# Mutating an antibody Fv against a PRC-barrel protein

The binder covered a helix, the loop following it, and neighboring strands near the N-terminus of a PRC-barrel domain-containing protein from Gammaproteobacteria bacterium TMED182. All structures and outcomes here were computed, not measured.

Target sequence: MQQGDIVSIVTISGEYVGEVSEFLSDNSIRLSNPRMILSDGKGQMGFAKGICVSGVESPEEQIFMSYVFIAETNDKVANAWKEATSQIITAPKPTLVK

Starting Fv: VH: EVQLQESGPSLVKPSQTLSLTCSVTGDSVTSRYWSWIRKFPGNKLEYMGYISRSERTFYHPSLKSRISITRDTSKNQYYLQLNSVTTEDTATYYCASYGLDVWGAGTTVTVSS VL: DIVLTQSPATLSVTPGDSVSLSCRASQSVYYLLHWYQQKSHESPRLLIKYASESVSGIPSRFSGSGSGTDFTLSINSVETEDFGMYFCQQPFSLPKTFGGGTKLEIK

Predicted structure:
Amino acid sequence: MQQGDIVSIVTISGEYVGEVSEFLSDNSIRLSNPRMILSDGKGQMGFAKGICVSGVESPEEQIFMSYVFIAETNDKVANAWKEATSQIITAPKPTLVK
Amino acid sequence: EVQLQESGPSLVKPSQTLSLTCSVTGDSVTSRYWSWIRKFPGNKLEYMGYISRSERTFYHPSLKSRISITRDTSKNQYYLQLNSVTTEDTATYYCASYGLDVWGAGTTVTVSS
Amino acid sequence: DIVLTQSPATLSVTPGDSVSLSCRASQSVYYLLHWYQQKSHESPRLLIKYASESVSGIPSRFSGSGSGTDFTLSINSVETEDFGMYFCQQPFSLPKTFGGGTKLEIK
């Protein structure tokens, strides 16, 4: 498992998928364009709107620390991730309003 | 504002290598995944492959023995090489973003003696 | 490879008509299907993404529907600039594949 792999990480806060930007020491990893996995408990899965409630919704890079385990992402999810993160002609820009 | 432009020869002889360049403006070639697609006479489109942000590649299985996709960060370009071409490789070649939402203008390559 | 079958191969209409173009996938691609327009001597232009999502700069007369294996592109009140080729494309499984196209032409 190396830089540029699309990986799934499981943390105590959830499961995330992204491209490895950098392996850091002490069980930490920097992922490019991470997405959080949502499951409805009925076997359906998708990407959450953001990776946390109060942070930047779709950060270009994010450090994840103290993950439980890391795995290669399966082809279905990896393809979906690549498609979701590859759009240049985007929806209207997000509003940063409270 | 991301723009793609193909360049290269319009005529290639059988058994030679087809080499095409895609020039990227409005973004860095290292910041995205990039694709090559071709359209045969008769309007059949074929996805040829991509290069990732870390220079990993995917190639269509039918082309895997003959195709190479590379890039040059200093020139902000990425490239297609197709070896041992035949007349069946005659097509219009496009570079495009991975999501296929931005395309170059296309370049027609004829493989003929 | 996932095969996308478009029908009809050719659709002859008068400007002002409303039309529907079909794309059928050989297996489920969920809603991972995009529609493109290609006019003579131009590159493909993305019209609809993810089966039904609008694309910035595309006229509202274009709309998409469907999921799984059966998808439809609808053009409400065809205009003269709409004549050309229309392709569906799936990004669900590699290699990405395109349908064989539907030619929209003047009657």
């Amino acid at each position: 498992m190396q830089q540029g792999d699309i990986v799934s990480i499981v943390t105590i806060s959830g499961e995330y998928v992204g491209e490895v930007s950098e392996f850091l020491s002490d069980n930490s990893i920097r992922l490019s364009n991470p997405r959080m996995i949502l499951s409805d408990g009925k076997g359906q899965m998708g990407f959450a709107k953001g990776i946390c409630v109060s942070g930047v919704e779709s950060p270009e890079e994010q450090i994840f620390m103290s993950y439980v385990f890391i795995a290669e992402t399966n082809d279905k999810v990896a393809n979906a991730w690549k498609e979701a993160t590859s759009q240049i002609i985007t929806a209207p820009k997000p509003t940063l309003v409270k | 504002e991301v723009q793609l432009q193909e360049s290269g020869p319009s005529l290639v002889k059988p058994s030679q290598t087809l080499s095409l360049t895609c020039s990227v403006t409005g973004d860095s070639v290292t910041s995205r995944y990039w694709s090559w697609i071709r359209k045969f006479p008769g309007n059949k489109l074929e996805y040829m492959g991509y290069i990732s942000r870390s220079e990993r590649t995917f190639y269509h299985p039918s082309l895997k023995s003959r195709i190479s996709i590379t890039r040059d960060t200093s020139k902000n370009q990425y490239y297609l090489q197709l070896n041992s071409v035949t007349t069946e490789d005659t097509a219009t070649y496009y570079c495009a973003s991975y999501g296929l939402d931005v395309w170059g203008a296309g370049t027609t390559v004829t493989v003929s003696s | 490879d996932i095969v996308l079958t478009q029908s009809p191969a050719t659709l002859s209409v008068t400007p002002g008509d409303s039309v529907s173009l079909s794309c059928r996938a050989s297996q489920s691609v969920y809603y991972l299907l995009h529609w493109y327009q290609q006019k003579s001597h131009e590159s493909p232009r993305l019209l609809i993404k993810y089966a039904s999502e609008s694309v910035s700069g595309i006229p509202s007369r274009f709309s998409g529907s469907g999921s799984g294996t059966d998808f439809t592109l609808s053009i409400n009140s065809v205009e003269t600039e709409d004549f050309g080729m229309y392709f569906c494309q799936q990004p669900f499984s590699l290699p990405k594949t395109f349908g064989g196209g539907t030619k929209l032409e003047i009657k």

Numbering runs sequentially along each chain, without an antibody numbering scheme. Binder residues are marked heavy or light. Each mutant was built on the working design, the best one so far, and compared with it.

## Heavy R53K + light L94I

Heavy R53 in CDR-H2 formed a salt bridge with target E19, and light L94 in CDR-L3 packed against target N79. Computed binding fell sharply, and the mutant could not be placed reliably. Lysine keeps the charge but lacks arginine's broad hydrogen-bonding group, while isoleucine branches closer to the backbone. Either difference could have mattered.

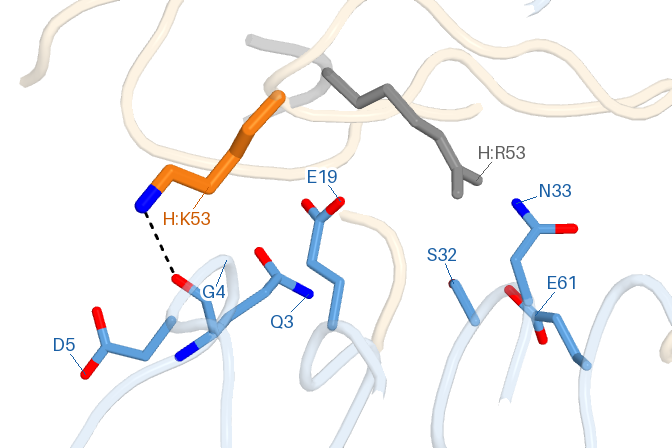
Heavy R53K near target D5, E19 and S32, with the old side chain gray, the new one orange and target residues blue. Throughout, dashed lines are the polar contacts of just the one model drawn; some don't hold up in repeat predictions, and the text doesn't count them.

## Heavy Y98R + light Y30L

Heavy Y98 in CDR-H3 lay against K82 and S86 of the target helix, while light Y30 in CDR-L1 grazed target K76. The pair was computed to be strongly unfavorable, with no dependable binding mode. A positive charge beside target K82 was a plausible cause, though the mutations were not separated.

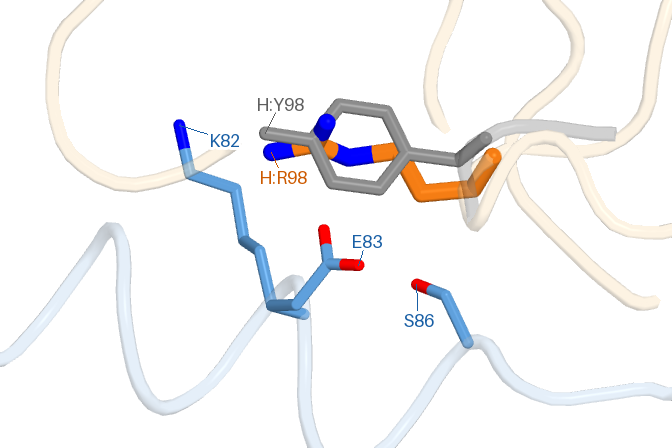
Heavy Y98R, overlaid on the earlier pose, with target K82, E83 and S86.

## Heavy Y98H

This mutant changed only the tyrosine resting on target K82 and S86. Computed binding dropped steeply, and the model found no convincing complex. Histidine's smaller, more polar ring probably covered the helix less well.

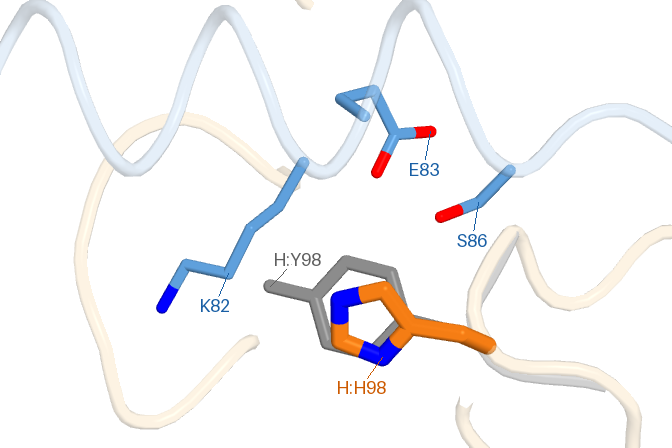
Heavy Y98H, overlaid on the earlier pose, beside target K82, E83 and S86.

## Heavy D101Y + light S56R

Heavy D101 in CDR-H3 touched target Q87, I88 and I89 and hydrogen-bonded to the backbone of both isoleucines. Light S56 in CDR-L2 had no consistent partner. Together the mutations sent computed binding far down, leaving the pose uncertain. A compact carboxylate suits exposed backbone NH groups, so losing the aspartate was the likelier problem.

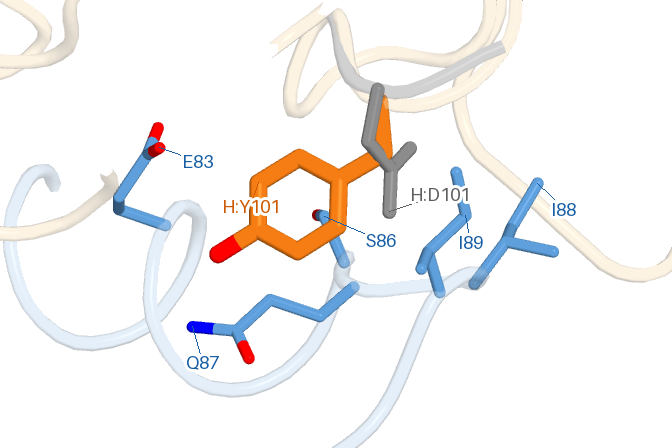
Heavy D101Y, overlaid on the earlier pose, with target Q87, I88 and I89.

## Heavy S97T + light L32W + light F92V

Heavy S97 in CDR-H3 touched target I88, and light L32 in CDR-L1 made no lasting contact. Light F92 in CDR-L3 packed on target K76 and bonded through its backbone to target N79. Computed binding went up, and this became the working design.

Light W32 now reached target A80 and E83, light V92 kept the backbone bond, and heavy T97 still touched target I88. Heavy R56 lost contact with target Q2, and light Y50 lost its hydrogen bond to target Q87. The indole's added coverage of the helix may have helped, but it was never tested alone.

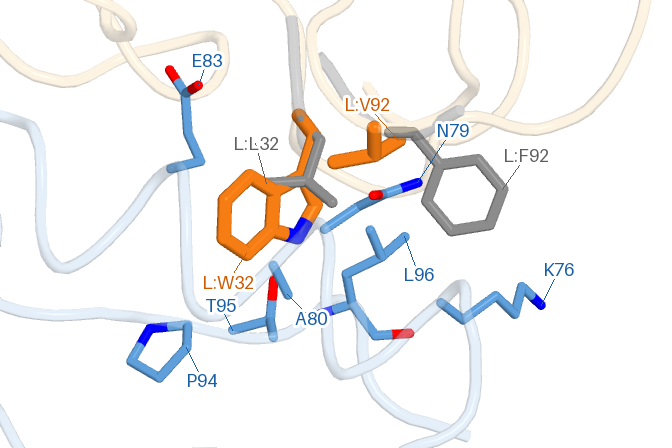
Light F92V and light L32W with target K76, N79, A80 and E83.

## Heavy Y50R + light Y31P

Heavy Y50 in CDR-H2 hydrogen-bonded to target K82, whereas light Y31 in CDR-L1 had no stable contact. The combination was computed to be highly unfavorable and gave no trustworthy pose. Arginine may have repelled the lysine, or proline may have distorted the loop next to light W32.

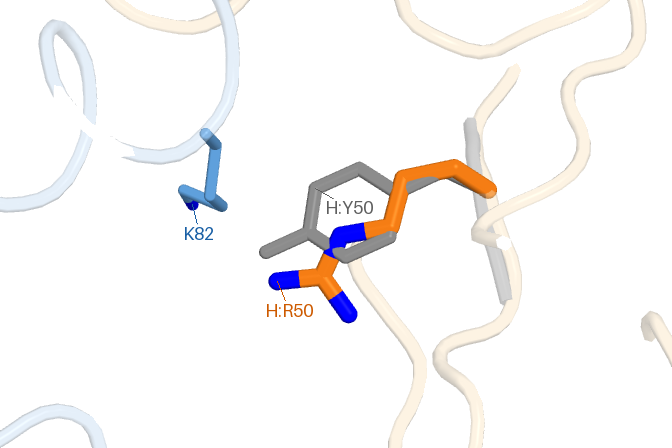
Heavy Y50R, overlaid on the earlier pose, beside target K82.

## Light V92F

This reversion replaced a valine whose only contact was its backbone bond to target N79. Computed binding went down. Phenylalanine kept that bond and regained target K76, and heavy R53 added a hydrogen bond to target S32, so the contacts did not explain the loss. The result did show that valine was preferred in this background.

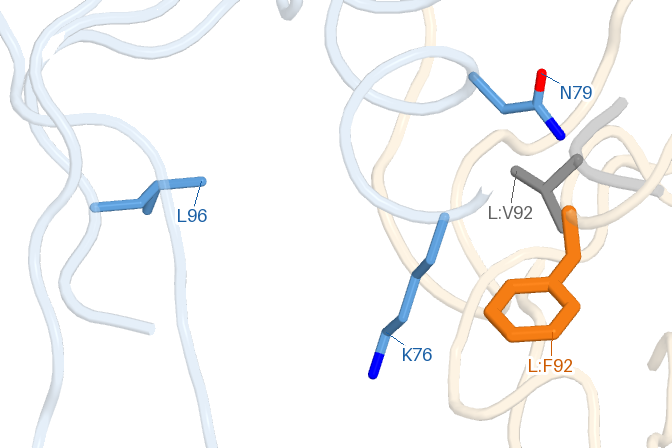
Light V92F near target K76, N79 and L96.

## Heavy T97K

Heavy T97 sat against target I88. With lysine there, computed binding plunged and no reliable complex emerged. A long, charged side chain probably fitted poorly where short ones had met a hydrophobic residue.

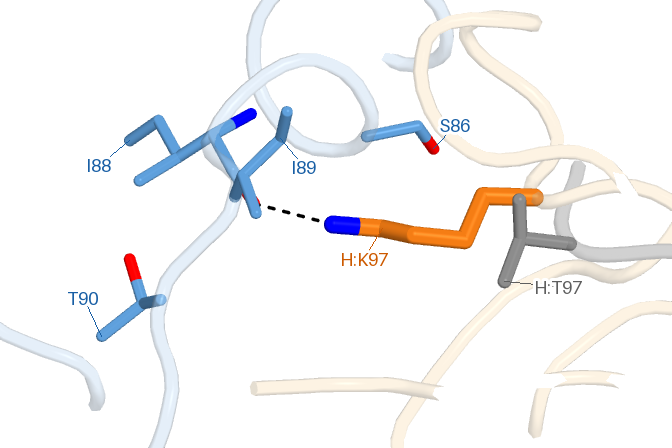
Heavy T97K with target S86, I88, I89 and T90.

## Light Y30F

In the working design, light Y30 packed against target K76 and hydrogen-bonded to it. Removing the hydroxyl left computed binding about level, and the mutation was not kept. Phenylalanine only brushed target Q44, suggesting that the lost lysine contact had contributed little.

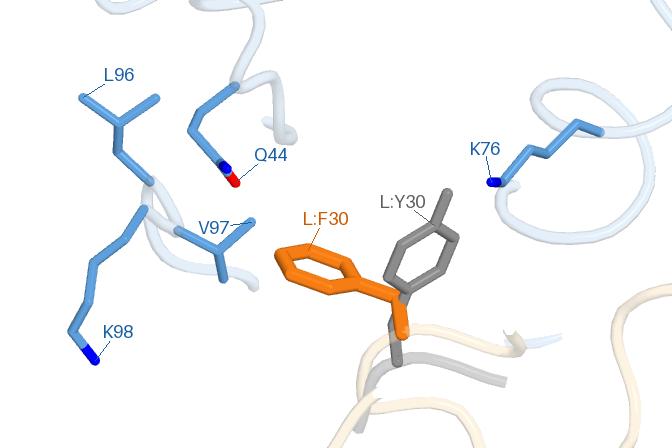
Light Y30F near target Q44 and K76.

## Heavy Y50D + heavy Y98F + light Y30I

All three tyrosines touched the target: heavy Y50 bonded to K82, heavy Y98 covered K82, E83 and S86, and light Y30 met K76. Computed binding went down heavily, with no well-defined pose. Aspartate could in principle pair with target K82 but may have been too short. The blame could not be assigned to one mutation.

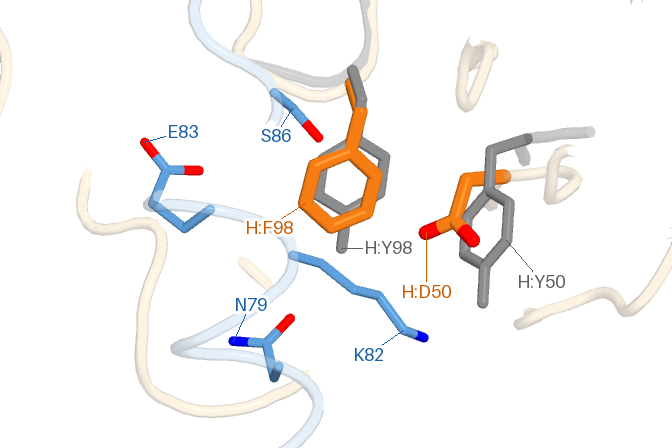
Heavy Y98F and heavy Y50D with target N79, K82, E83 and S86.

## Heavy R56N + light V92A

Heavy R56 in CDR-H2 bonded to the backbone of target Q3, packed on target G4 and D5, and formed a salt bridge with the latter. Light V92 supplied its backbone bond to target N79. This mutant was computed to be very unfavorable. Alanine preserved that bond, but asparagine merely skimmed target G4, pointing to the loss of arginine's reach and charge as the likely cause.

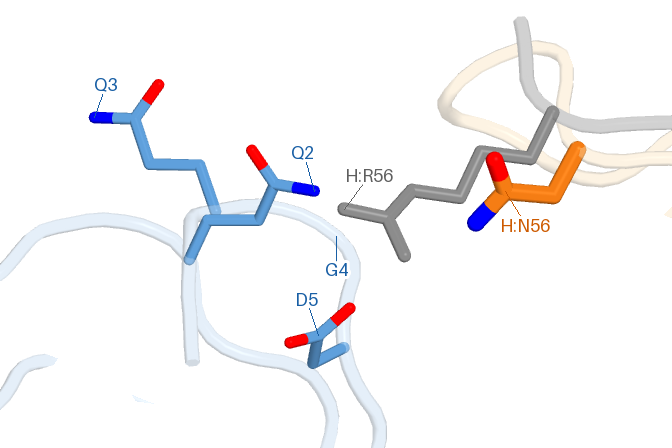
Heavy R56N with target Q2, Q3, G4 and D5.

## Heavy S54F

Heavy S54 in CDR-H2 made only glancing contact with target G4. Phenylalanine was computed to be favorable and entered the working design. Its ring packed on target Q3, G4 and E19, and heavy R53 gained a hydrogen bond to target S32. Glycine leaves the strand backbone exposed, which probably offered the ring a flat resting place.

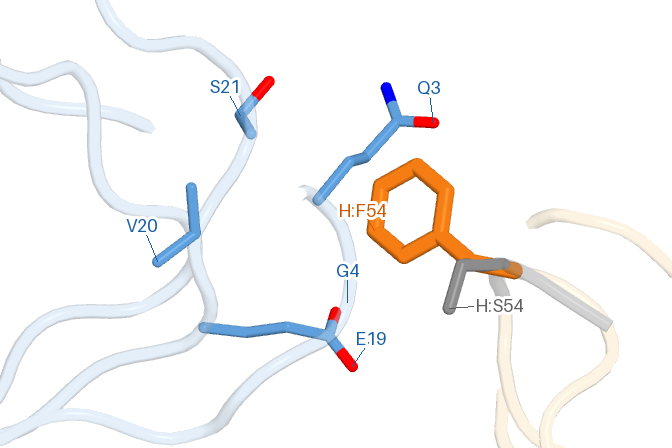
Heavy S54F with target Q3, G4, E19 and S21.

## Heavy F54S + light V92D

Heavy F54 covered target Q3, G4 and E19, and light V92 bonded through its backbone to target N79. Computed binding declined. Light D92 kept the bond and added a salt bridge to target K76, but heavy S54 hardly reached the strands. Light H34 and L94 also lost their contacts with target E83 and N79, respectively. The new salt bridge apparently could not offset these losses.

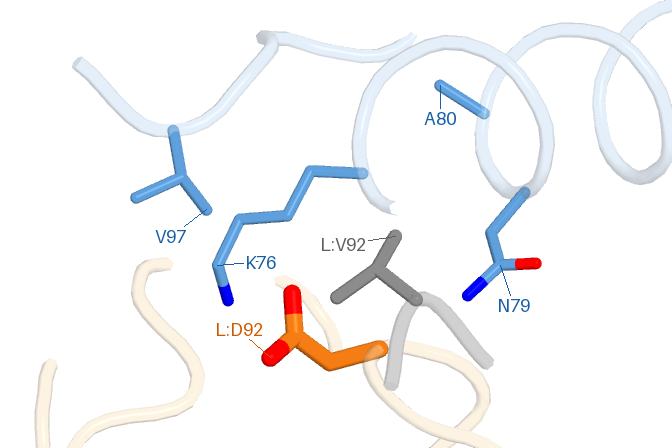
Light V92D near target K76, N79 and A80.

## Heavy Y98W + light P91W

Heavy Y98 spanned target K82, E83 and S86, and light P91 in CDR-L3 touched target E83. Computed binding was essentially unchanged, so the working design stayed.

Heavy W98 packed on target N79, K82 and E83, and light W91 on target E83. Gains elsewhere included a bond from heavy R32 to the target S86 backbone, but light W32 and H34 lost target E83 and light L94 lost target N79. The larger rings seemed to trade one set of contacts for another.

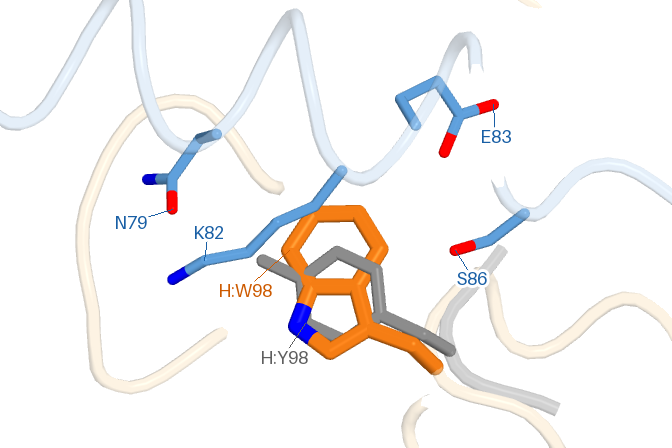
Heavy Y98W with target N79, K82, E83 and S86.

## Heavy Y98L

Here the tyrosine over target K82, E83 and S86 was replaced alone. The mutation was computed to be markedly unfavorable. Leucine still touched target K82 and S86 but missed E83, and new packing by heavy Y50 and light W32 did not compensate. Taken with the histidine and tryptophan mutants, this suggested a need for a large aromatic face.

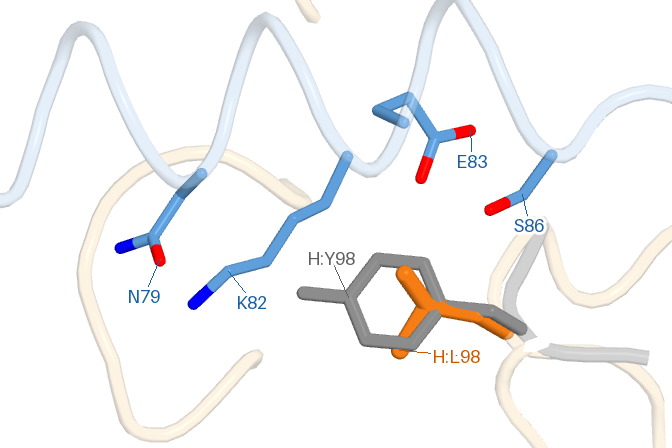
Heavy Y98L with target N79, K82, E83 and S86.

## Heavy T97S + light S93D

Heavy T97 packed on target I88, and light S93 in CDR-L3 lightly touched target N79. Computed binding rose, and both mutations were kept. The restored serine still met target I88 and the aspartate only grazed target N79, so the contacts revealed neither the reason nor which mutation was responsible.

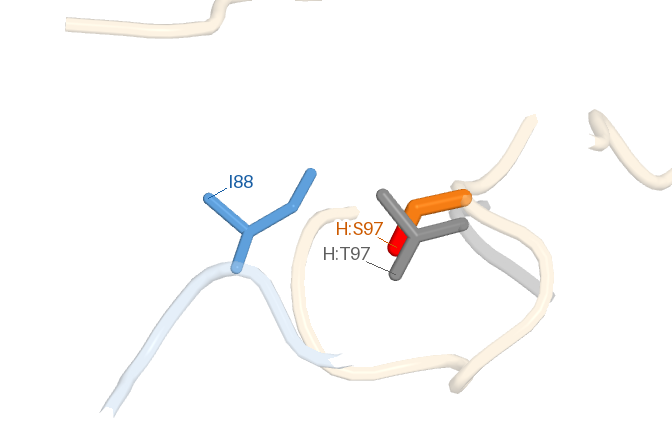
Heavy T97S beside target I88.

## What this target wants from a binder

That last mutant was the best overall, carrying heavy S54F + light L32W + light F92V + light S93D relative to the start. Its computed binding was far higher, and its interface was predicted with confidence.

Final Fv: VH: EVQLQESGPSLVKPSQTLSLTCSVTGDSVTSRYWSWIRKFPGNKLEYMGYISRFERTFYHPSLKSRISITRDTSKNQYYLQLNSVTTEDTATYYCASYGLDVWGAGTTVTVSS VL: DIVLTQSPATLSVTPGDSVSLSCRASQSVYYWLHWYQQKSHESPRLLIKYASESVSGIPSRFSGSGSGTDFTLSINSVETEDFGMYFCQQPVDLPKTFGGGTKLEIK

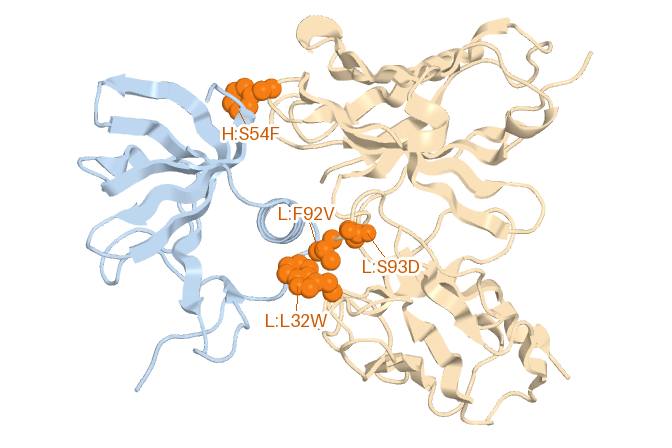
The final complex, with the target pale blue, the binder pale orange and side chains that differ from the start as orange spheres.

On the target's strands, the predictions favored an aromatic ring at heavy 54 over G4, flanked by heavy R53 and R56 pairing with target E19 and D5. Evidence for the arginines came only from double mutants.

On the helix, they favored a large aromatic at heavy 98, with heavy Y50 bonding to target K82. Light W32, H34 and K96 surrounded target E83, although none was tested individually. At light 92, valine was preferred to phenylalanine, and the bond to target N79 needed only the backbone.

Along the following loop, the favored arrangement was a small residue at heavy 97 against target I88, with heavy D101 holding the backbone of target I88 and I89.

The predictions argued against histidine or leucine at heavy 98, lysine at heavy 97 and, less directly, arginine facing target K82. Contacts with target K76 brought no evident benefit.